# Tuning a minibinder against a pRiA4b Orf3-like protein

The target is the plasmid pRiA4b Orf3-like domain-containing protein from Eubacteriales.

Target sequence: MAQKIKGKCKYCAKEYTYSYMSRHLAACKERCAAEAGAGAKKSGYYELAIYPRYGREHWLFVEISEKATLEDLDIFLRDIWLECCGHLSAFEIEGISYDSDPETDDFWGEPSENMRHKLSTVLREGMTFRYEYDFGSTTELMITVVNYSKKALKKEKLTLLSRNNPHEYLCSECGKKPAAVICMECLYEFLNEVFLCEDCAKTHACDEEMRLNVCNSPRMGVCGYGGSIKYPDQFVPDAQTT

Starting minibinder, 72 residues: GYNMEDLFKAFGYENKQFTNETLEKFRRHARKGQPMTDKQRQAYEKFQAMEAGEGTEEDLQFLLEFLRRIKQ

Every structure here is a prediction, and the effect of each mutation is judged from a computed interface score rather than measured.

## Step 1: Lys32→Phe

The binder's Lys32 sits in a loop and makes no consistent contact with the target. What happens when it becomes phenylalanine?

Result: The variant ranks lower than the starting design, which remains the current lead. It cannot be placed reliably on the target, so contacts do not explain the drop.

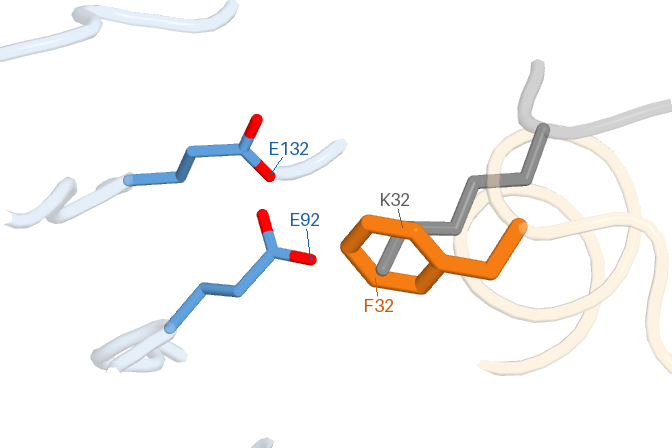
Lys32→Phe near target Glu92 and Glu132, with the old side chain in gray, the new one in orange and target residues in blue. Each close-up shows one of several predicted models, with close polar atoms joined by dashes; the discussion ignores those that don't recur across predictions.

## Step 2: Glu24→Ser

Glu24, on binder helix 2, lies against the target's His87, Leu88 and Phe135, hydrogen-bonding to the histidine and to the backbone of the other two. It is also close to a like charge, target Asp134. How does a small, neutral serine compare?

Result: Serine is inferior by the score, and Glu24 stays. No dependable model of the complex emerges. Serine is probably too short for glutamate's hydrogen bonds, which seem to outweigh any repulsion from Asp134.

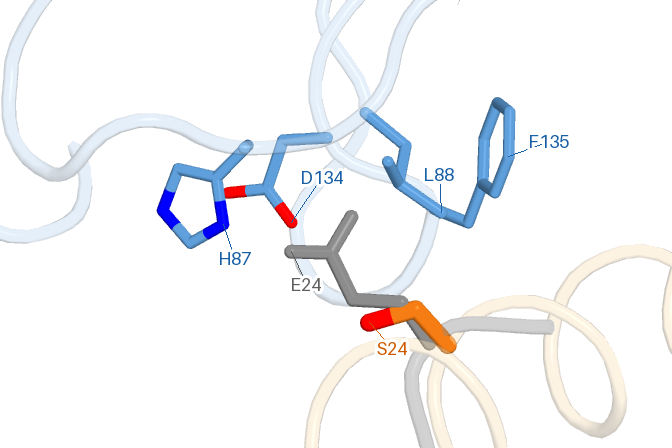
Glu24→Ser with target His87, Leu88, Asp134 and Phe135.

## Step 3: Arg31→Asn

Farther along helix 2, the binder's Arg31 forms a salt bridge with target Glu132. What does asparagine do in its place?

Result: It ranks lower and is set aside. The binding geometry is uncertain, but a shorter, uncharged side chain cannot form that salt bridge, which may account for the loss.

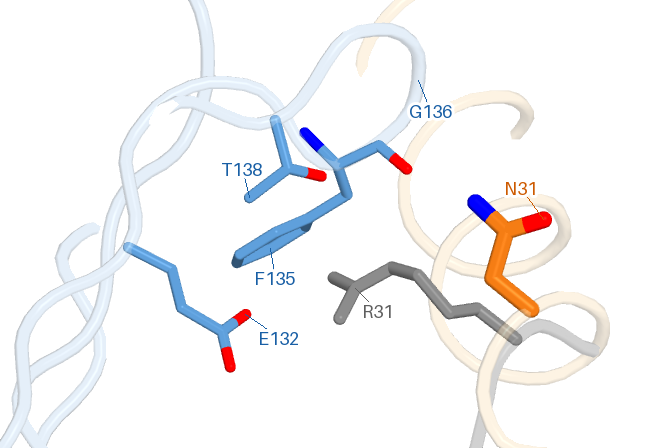
Arg31→Asn, overlaid on the earlier design's pose, with target Glu132, Phe135, Gly136 and Thr138.

## Step 4: Glu21→Asn

Glu21, also on binder helix 2, rests against target Leu88, with its negative charge near target Asp101. How does asparagine fare here?

Result: This design is far superior by the score and becomes the current lead. Asn21 keeps the Leu88 contact and hydrogen-bonds to Asp101, while the binder's Glu24 now lies against target Asp134. The likely reason for the gain is that a neutral amide can donate a hydrogen bond to the same carboxylate that glutamate would repel.

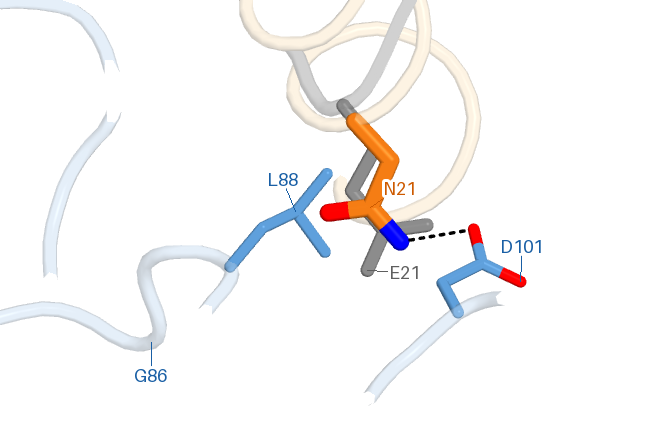
Glu21→Asn with target Gly86, Leu88 and Asp101.

## Step 5: Phe26→Leu and Phe66→Ile

Two binder phenylalanines face aromatic rings on the target: Phe26 on helix 2 meets Trp108, and Phe66 on helix 4 meets Phe107. What if they become leucine and isoleucine, respectively?

Result: The pair ranks higher, and both mutations join Asn21 in the current lead. Leu26 touches both target rings, and Ile66 stays against Phe107. Other binder residues gain partners too: Lys39 reaches Phe107, Ile70 reaches Trp108, and Arg69 forms a salt bridge with target Asp105. Smaller hydrophobic side chains may let the target's rings settle in more closely, though neither mutation can be credited alone.

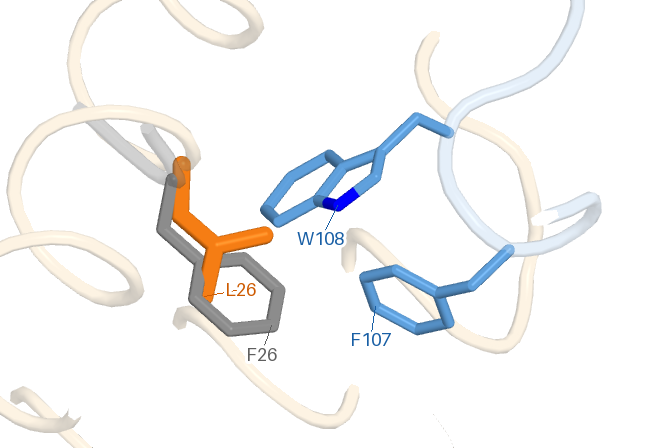
Phe26→Leu with target Phe107 and Trp108.

## Step 6: Arg28→Ile

From binder helix 2, Arg28 forms salt bridges with target Asp99 and Glu132, hydrogen-bonds to Ser97 and leans on Phe135. What is the effect of a nonpolar isoleucine?

Result: The design ranks far lower, so Arg28 is retained. Ile28 preserves only the Phe135 contact. Hydrophobic contact alone appears to be a poor substitute for a long, positive side chain that serves three polar partners at once.

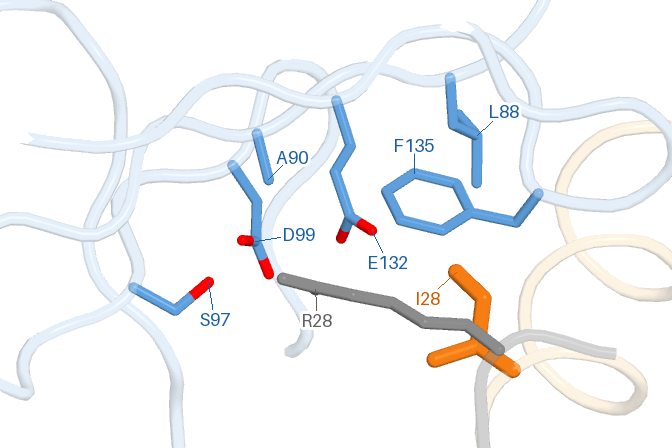
Arg28→Ile with target residues including Ser97, Asp99, Glu132 and Phe135.

## Step 7: His29→Arg and Pro35→Ile

His29 on binder helix 2 touches target Glu103 and Trp108 and hydrogen-bonds to the glutamate. Pro35, in a binder loop, has no regular partner on the target. How do arginine at 29 and isoleucine at 35 perform together?

Result: By the score they are inferior, and neither is kept. Arg29 makes a salt bridge with Glu103, touches Trp108 and hydrogen-bonds to its backbone, while Ile35 stays off the interface. The binder's Arg31 also gains contact with target Thr138, and its Lys32 pairs with target Glu132. These added contacts do not explain the decline, and either mutation could be responsible.

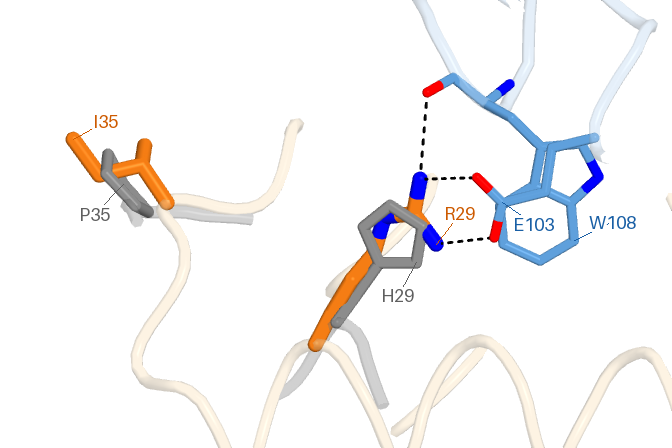
His29→Arg and Pro35→Ile, with target Glu103 and Trp108.

## Step 8: Arg69→Leu

Arg69 on binder helix 4 has a salt bridge to target Asp105 and lies alongside Phe107. Does swapping it for leucine matter?

Result: The ranking is essentially unchanged, and the current lead keeps Arg69. Leu69 only grazes Asp105, which suggests that arginine's contacts here add little overall.

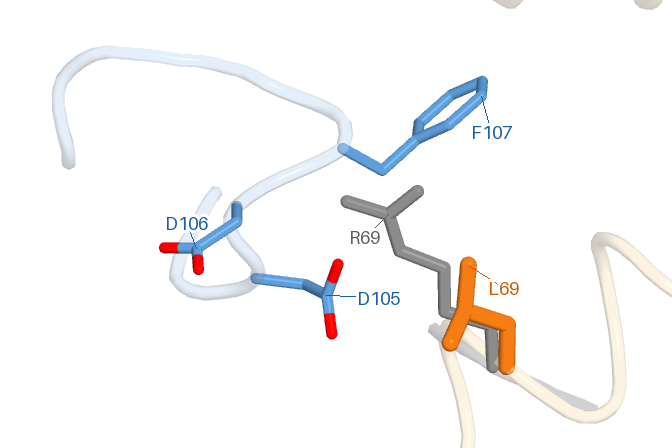
Arg69→Leu with target Asp105, Asp106 and Phe107.

## Step 9: Leu26→Phe and Gln40→Tyr

The binder's Leu26 contacts target Phe107 and Trp108. Gln40, on binder helix 3, hydrogen-bonds to the backbone of both and rests against Phe107. What follows from restoring phenylalanine at 26 while placing tyrosine at 40?

Result: The combination is far inferior by the score and is dropped. Both positions keep their contacts, Tyr40 adds one with Trp108, and binder Arg69 gains a salt bridge with target Asp106, so the contacts offer no clear cause. Two extra rings may crowd this patch, but their effects cannot be separated.

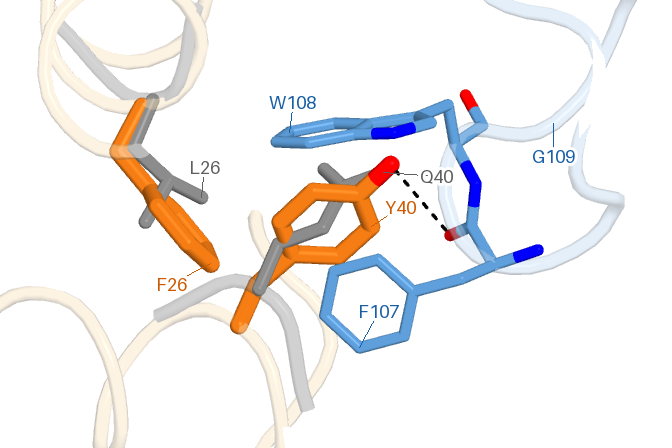
Gln40→Tyr and Leu26→Phe with target Phe107, Trp108 and Gly109.

## Step 10: Leu26→Tyr

This time only the binder's Leu26 changes, at its spot beside target Phe107 and Trp108. How does tyrosine suit the position?

Result: Tyrosine ranks far lower, leaving leucine in place. Tyr26 still meets both rings, but other binder-to-target contacts disappear: Thr22 with Trp108, Lys39 with Phe107, and the salt bridge from Arg69 to Asp105. A bulkier, more polar side chain plausibly disturbs the fit of its neighbours.

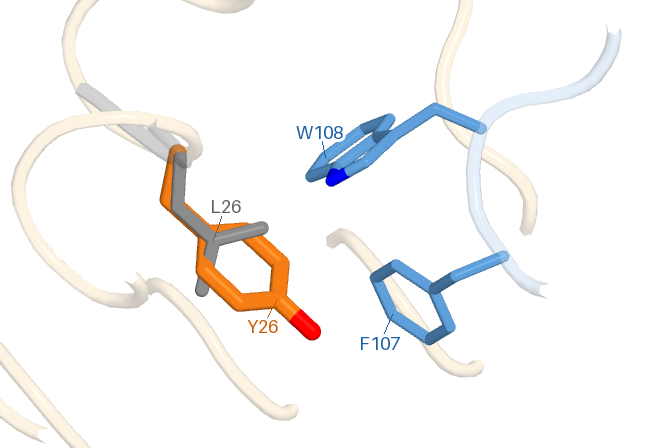
Leu26→Tyr with target Phe107 and Trp108.

## Step 11: Tyr13→Pro and Arg27→Lys

Tyr13 lies in a binder loop with no lasting target contact, and Arg27 on helix 2 only brushes target Phe135 and Gly136. What do proline at 13 and lysine at 27 change?

Result: The variant is about level with the current lead and is not adopted. Pro13 remains off the interface, and Lys27 makes the same faint contacts, consistent with both positions being peripheral.

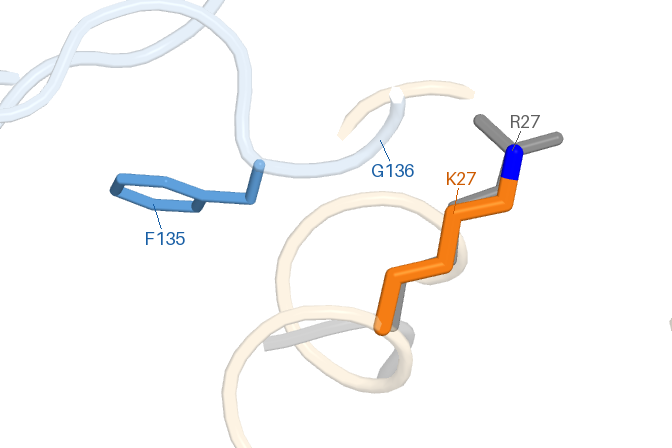
Arg27→Lys with target Phe135 and Gly136.

## Step 12: Leu26→Val

The binder's Leu26 spans target Phe107 and Trp108. How does the smaller valine compare?

Result: Valine is inferior by the score, so Leu26 stays. Val26 touches Trp108 but no longer reaches Phe107, and its branched shape is also generally less favorable in a helix. Taken with the tyrosine result, this suggests a preferred size: long enough to reach both rings without crowding them.

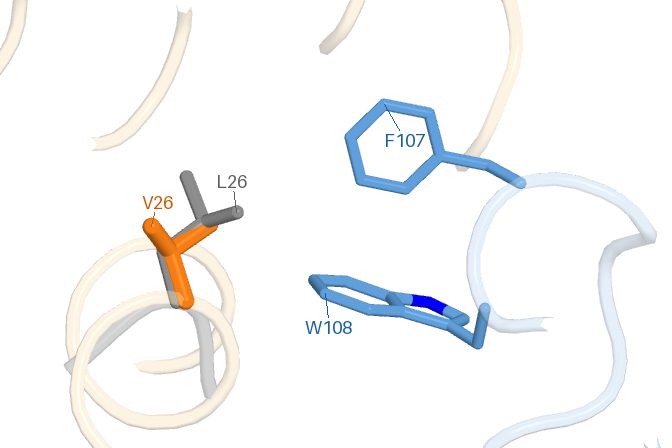
Leu26→Val with target Phe107 and Trp108.

## Step 13: Arg27→His and Lys39→Leu

The binder's Arg27 skims target Phe135 and Gly136, while its Lys39, on helix 3, lies against target Phe107. What happens with histidine at 27 and leucine at 39?

Result: There is no appreciable change in rank, and the current lead stands. His27 sits more fully against Phe135 and Gly136, and Leu39 maintains the Phe107 contact. Neither positive charge seems essential, although opposing effects could be cancelling.

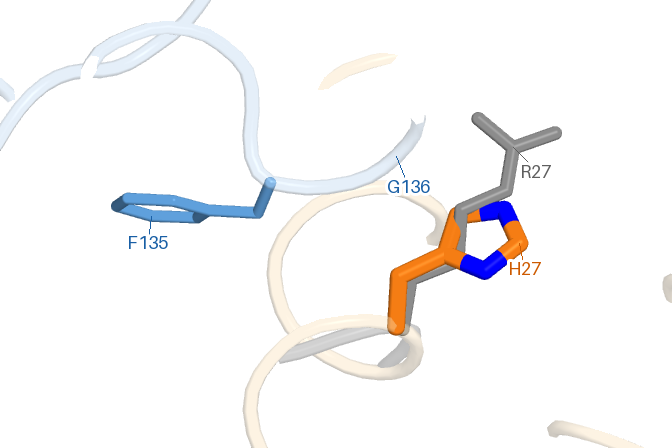
Arg27→His with target Phe135 and Gly136.

## Step 14: Ile70→Leu

Ile70 on binder helix 4 touches target Phe107 and Trp108. Does leucine, with the same atoms branched differently, make a difference?

Result: Leucine ranks higher, and this design takes over as the current lead. Leu70 holds both aromatic contacts and also reaches target Asp105. Elsewhere, binder Arg31 comes to rest against target Phe135. Moving the branch farther from the backbone may fit this surface more closely, and leucine's preference for helices could help too.

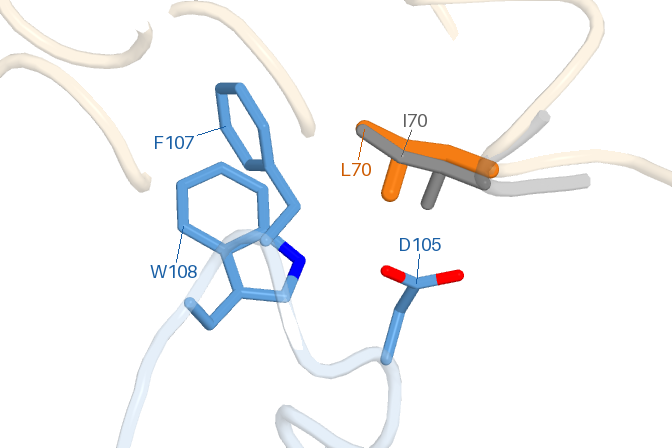
Ile70→Leu with target Asp105, Phe107 and Trp108.

## Step 15: His29→Lys

The binder's His29 sits against target Glu103 and Trp108, with a hydrogen bond to the former. How does a positively charged lysine do next to that glutamate?

Result: The score puts it lower, and His29 is kept. Lys29 touches Trp108 but loses Glu103. Binder Leu26 also loses target Phe107, and binder Arg31 lets go of Phe135 while gaining a nonpolar contact with Thr138. New salt bridges from binder Lys32 to target Glu92 and Glu132 apparently do not compensate. Histidine's compact ring may matter more than positive charge here, which would also fit the arginine variant in step 7.

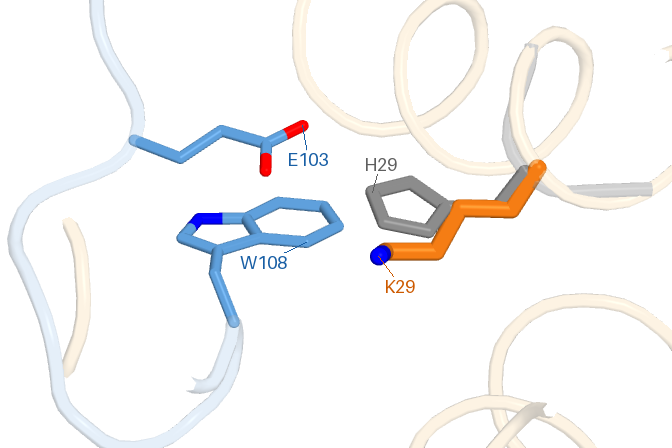
His29→Lys with target Glu103 and Trp108.

## Step 16: Lys25→Arg and Arg31→Trp

Lys25 on binder helix 2 nestles among target Leu88, Asp101, Glu103 and Trp108, making a salt bridge and a backbone hydrogen bond with Asp101. Binder Arg31 pairs with target Glu132, touches Phe135, and hydrogen-bonds to Thr138 and the Phe135 backbone. What comes of arginine at 25 and tryptophan at 31?

Result: The double mutant is inferior by the score and is not carried forward. Arg25 reproduces lysine's contacts, whereas Trp31 retains only a glancing touch on Phe135. Losing arginine's polar network at 31 is the likelier cause, in line with step 3, though this step does not isolate it.

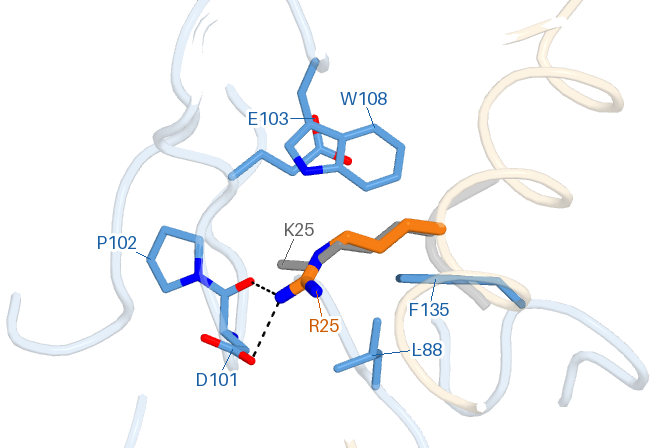
Lys25→Arg with target residues including Leu88, Asp101, Glu103 and Trp108.

## Step 17: Lys39→Arg

Lys39 on binder helix 3 contacts target Phe107. What does arginine, with the same charge spread over a broader group, do here?

Result: The two rank about equally, so Lys39 remains. Arg39 still meets Phe107. Binder Arg69 gains close contact with target Asp105, while binder Arg31 loses its contact and backbone hydrogen bond with Phe135. Position 39 appears to accept several side chains that can lie against the ring.

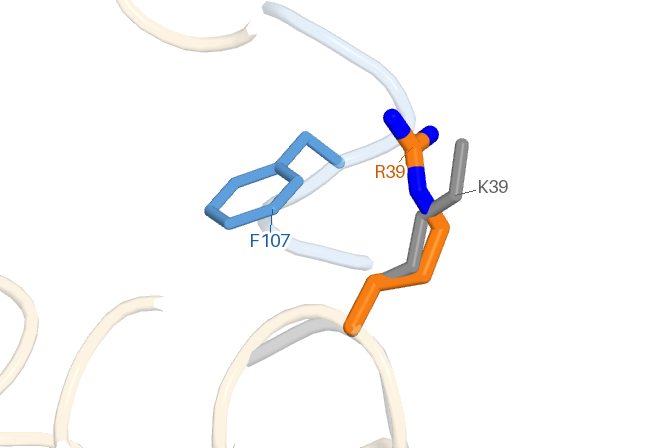
Lys39→Arg with target Phe107.

## The top-ranked design

The best design overall is the one from step 14, carrying Glu21→Asn, Phe26→Leu, Phe66→Ile and Ile70→Leu. It ranks far higher than the start, and its interface is predicted with confidence.

Final sequence: GYNMEDLFKAFGYENKQFTNNTLEKLRRHARKGQPMTDKQRQAYEKFQAMEAGEGTEEDLQFLLEILRRLKQ

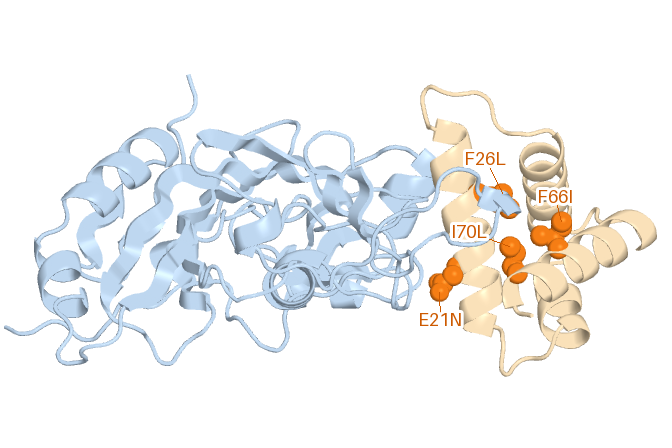
The final complex, with the target in pale blue, the binder in pale orange and the side chains that differ from the start as orange spheres.

## What this target wants from a binder

The predictions favor a binder whose helix 2 complements the target's acidic residues. Position 21 does much better with neutral asparagine than with glutamate beside target Asp101, which binder Lys25 also engages. Arginine is preferred at 28 and 31, facing target Asp99 and Glu132. Glutamate still suits position 24, where it hydrogen-bonds to target His87 and nearby backbone, and histidine is favored over lysine at 29.

Around target Phe107 and Trp108, the predictions favor medium-sized aliphatic side chains: leucine at binder positions 26 and 70, alongside Ile66, which was never tested alone. The binder's Gln40 adds hydrogen bonds to the target backbone there. Positions 13, 27, 39 and 69 look more tolerant.

For stronger predicted binding, avoid a negative charge at 21, a short side chain at 24, loss of the arginines at 28 and 31, and an aromatic or undersized residue at 26. Extra contacts alone are a poor guide, since several variants gain salt bridges and still rank lower.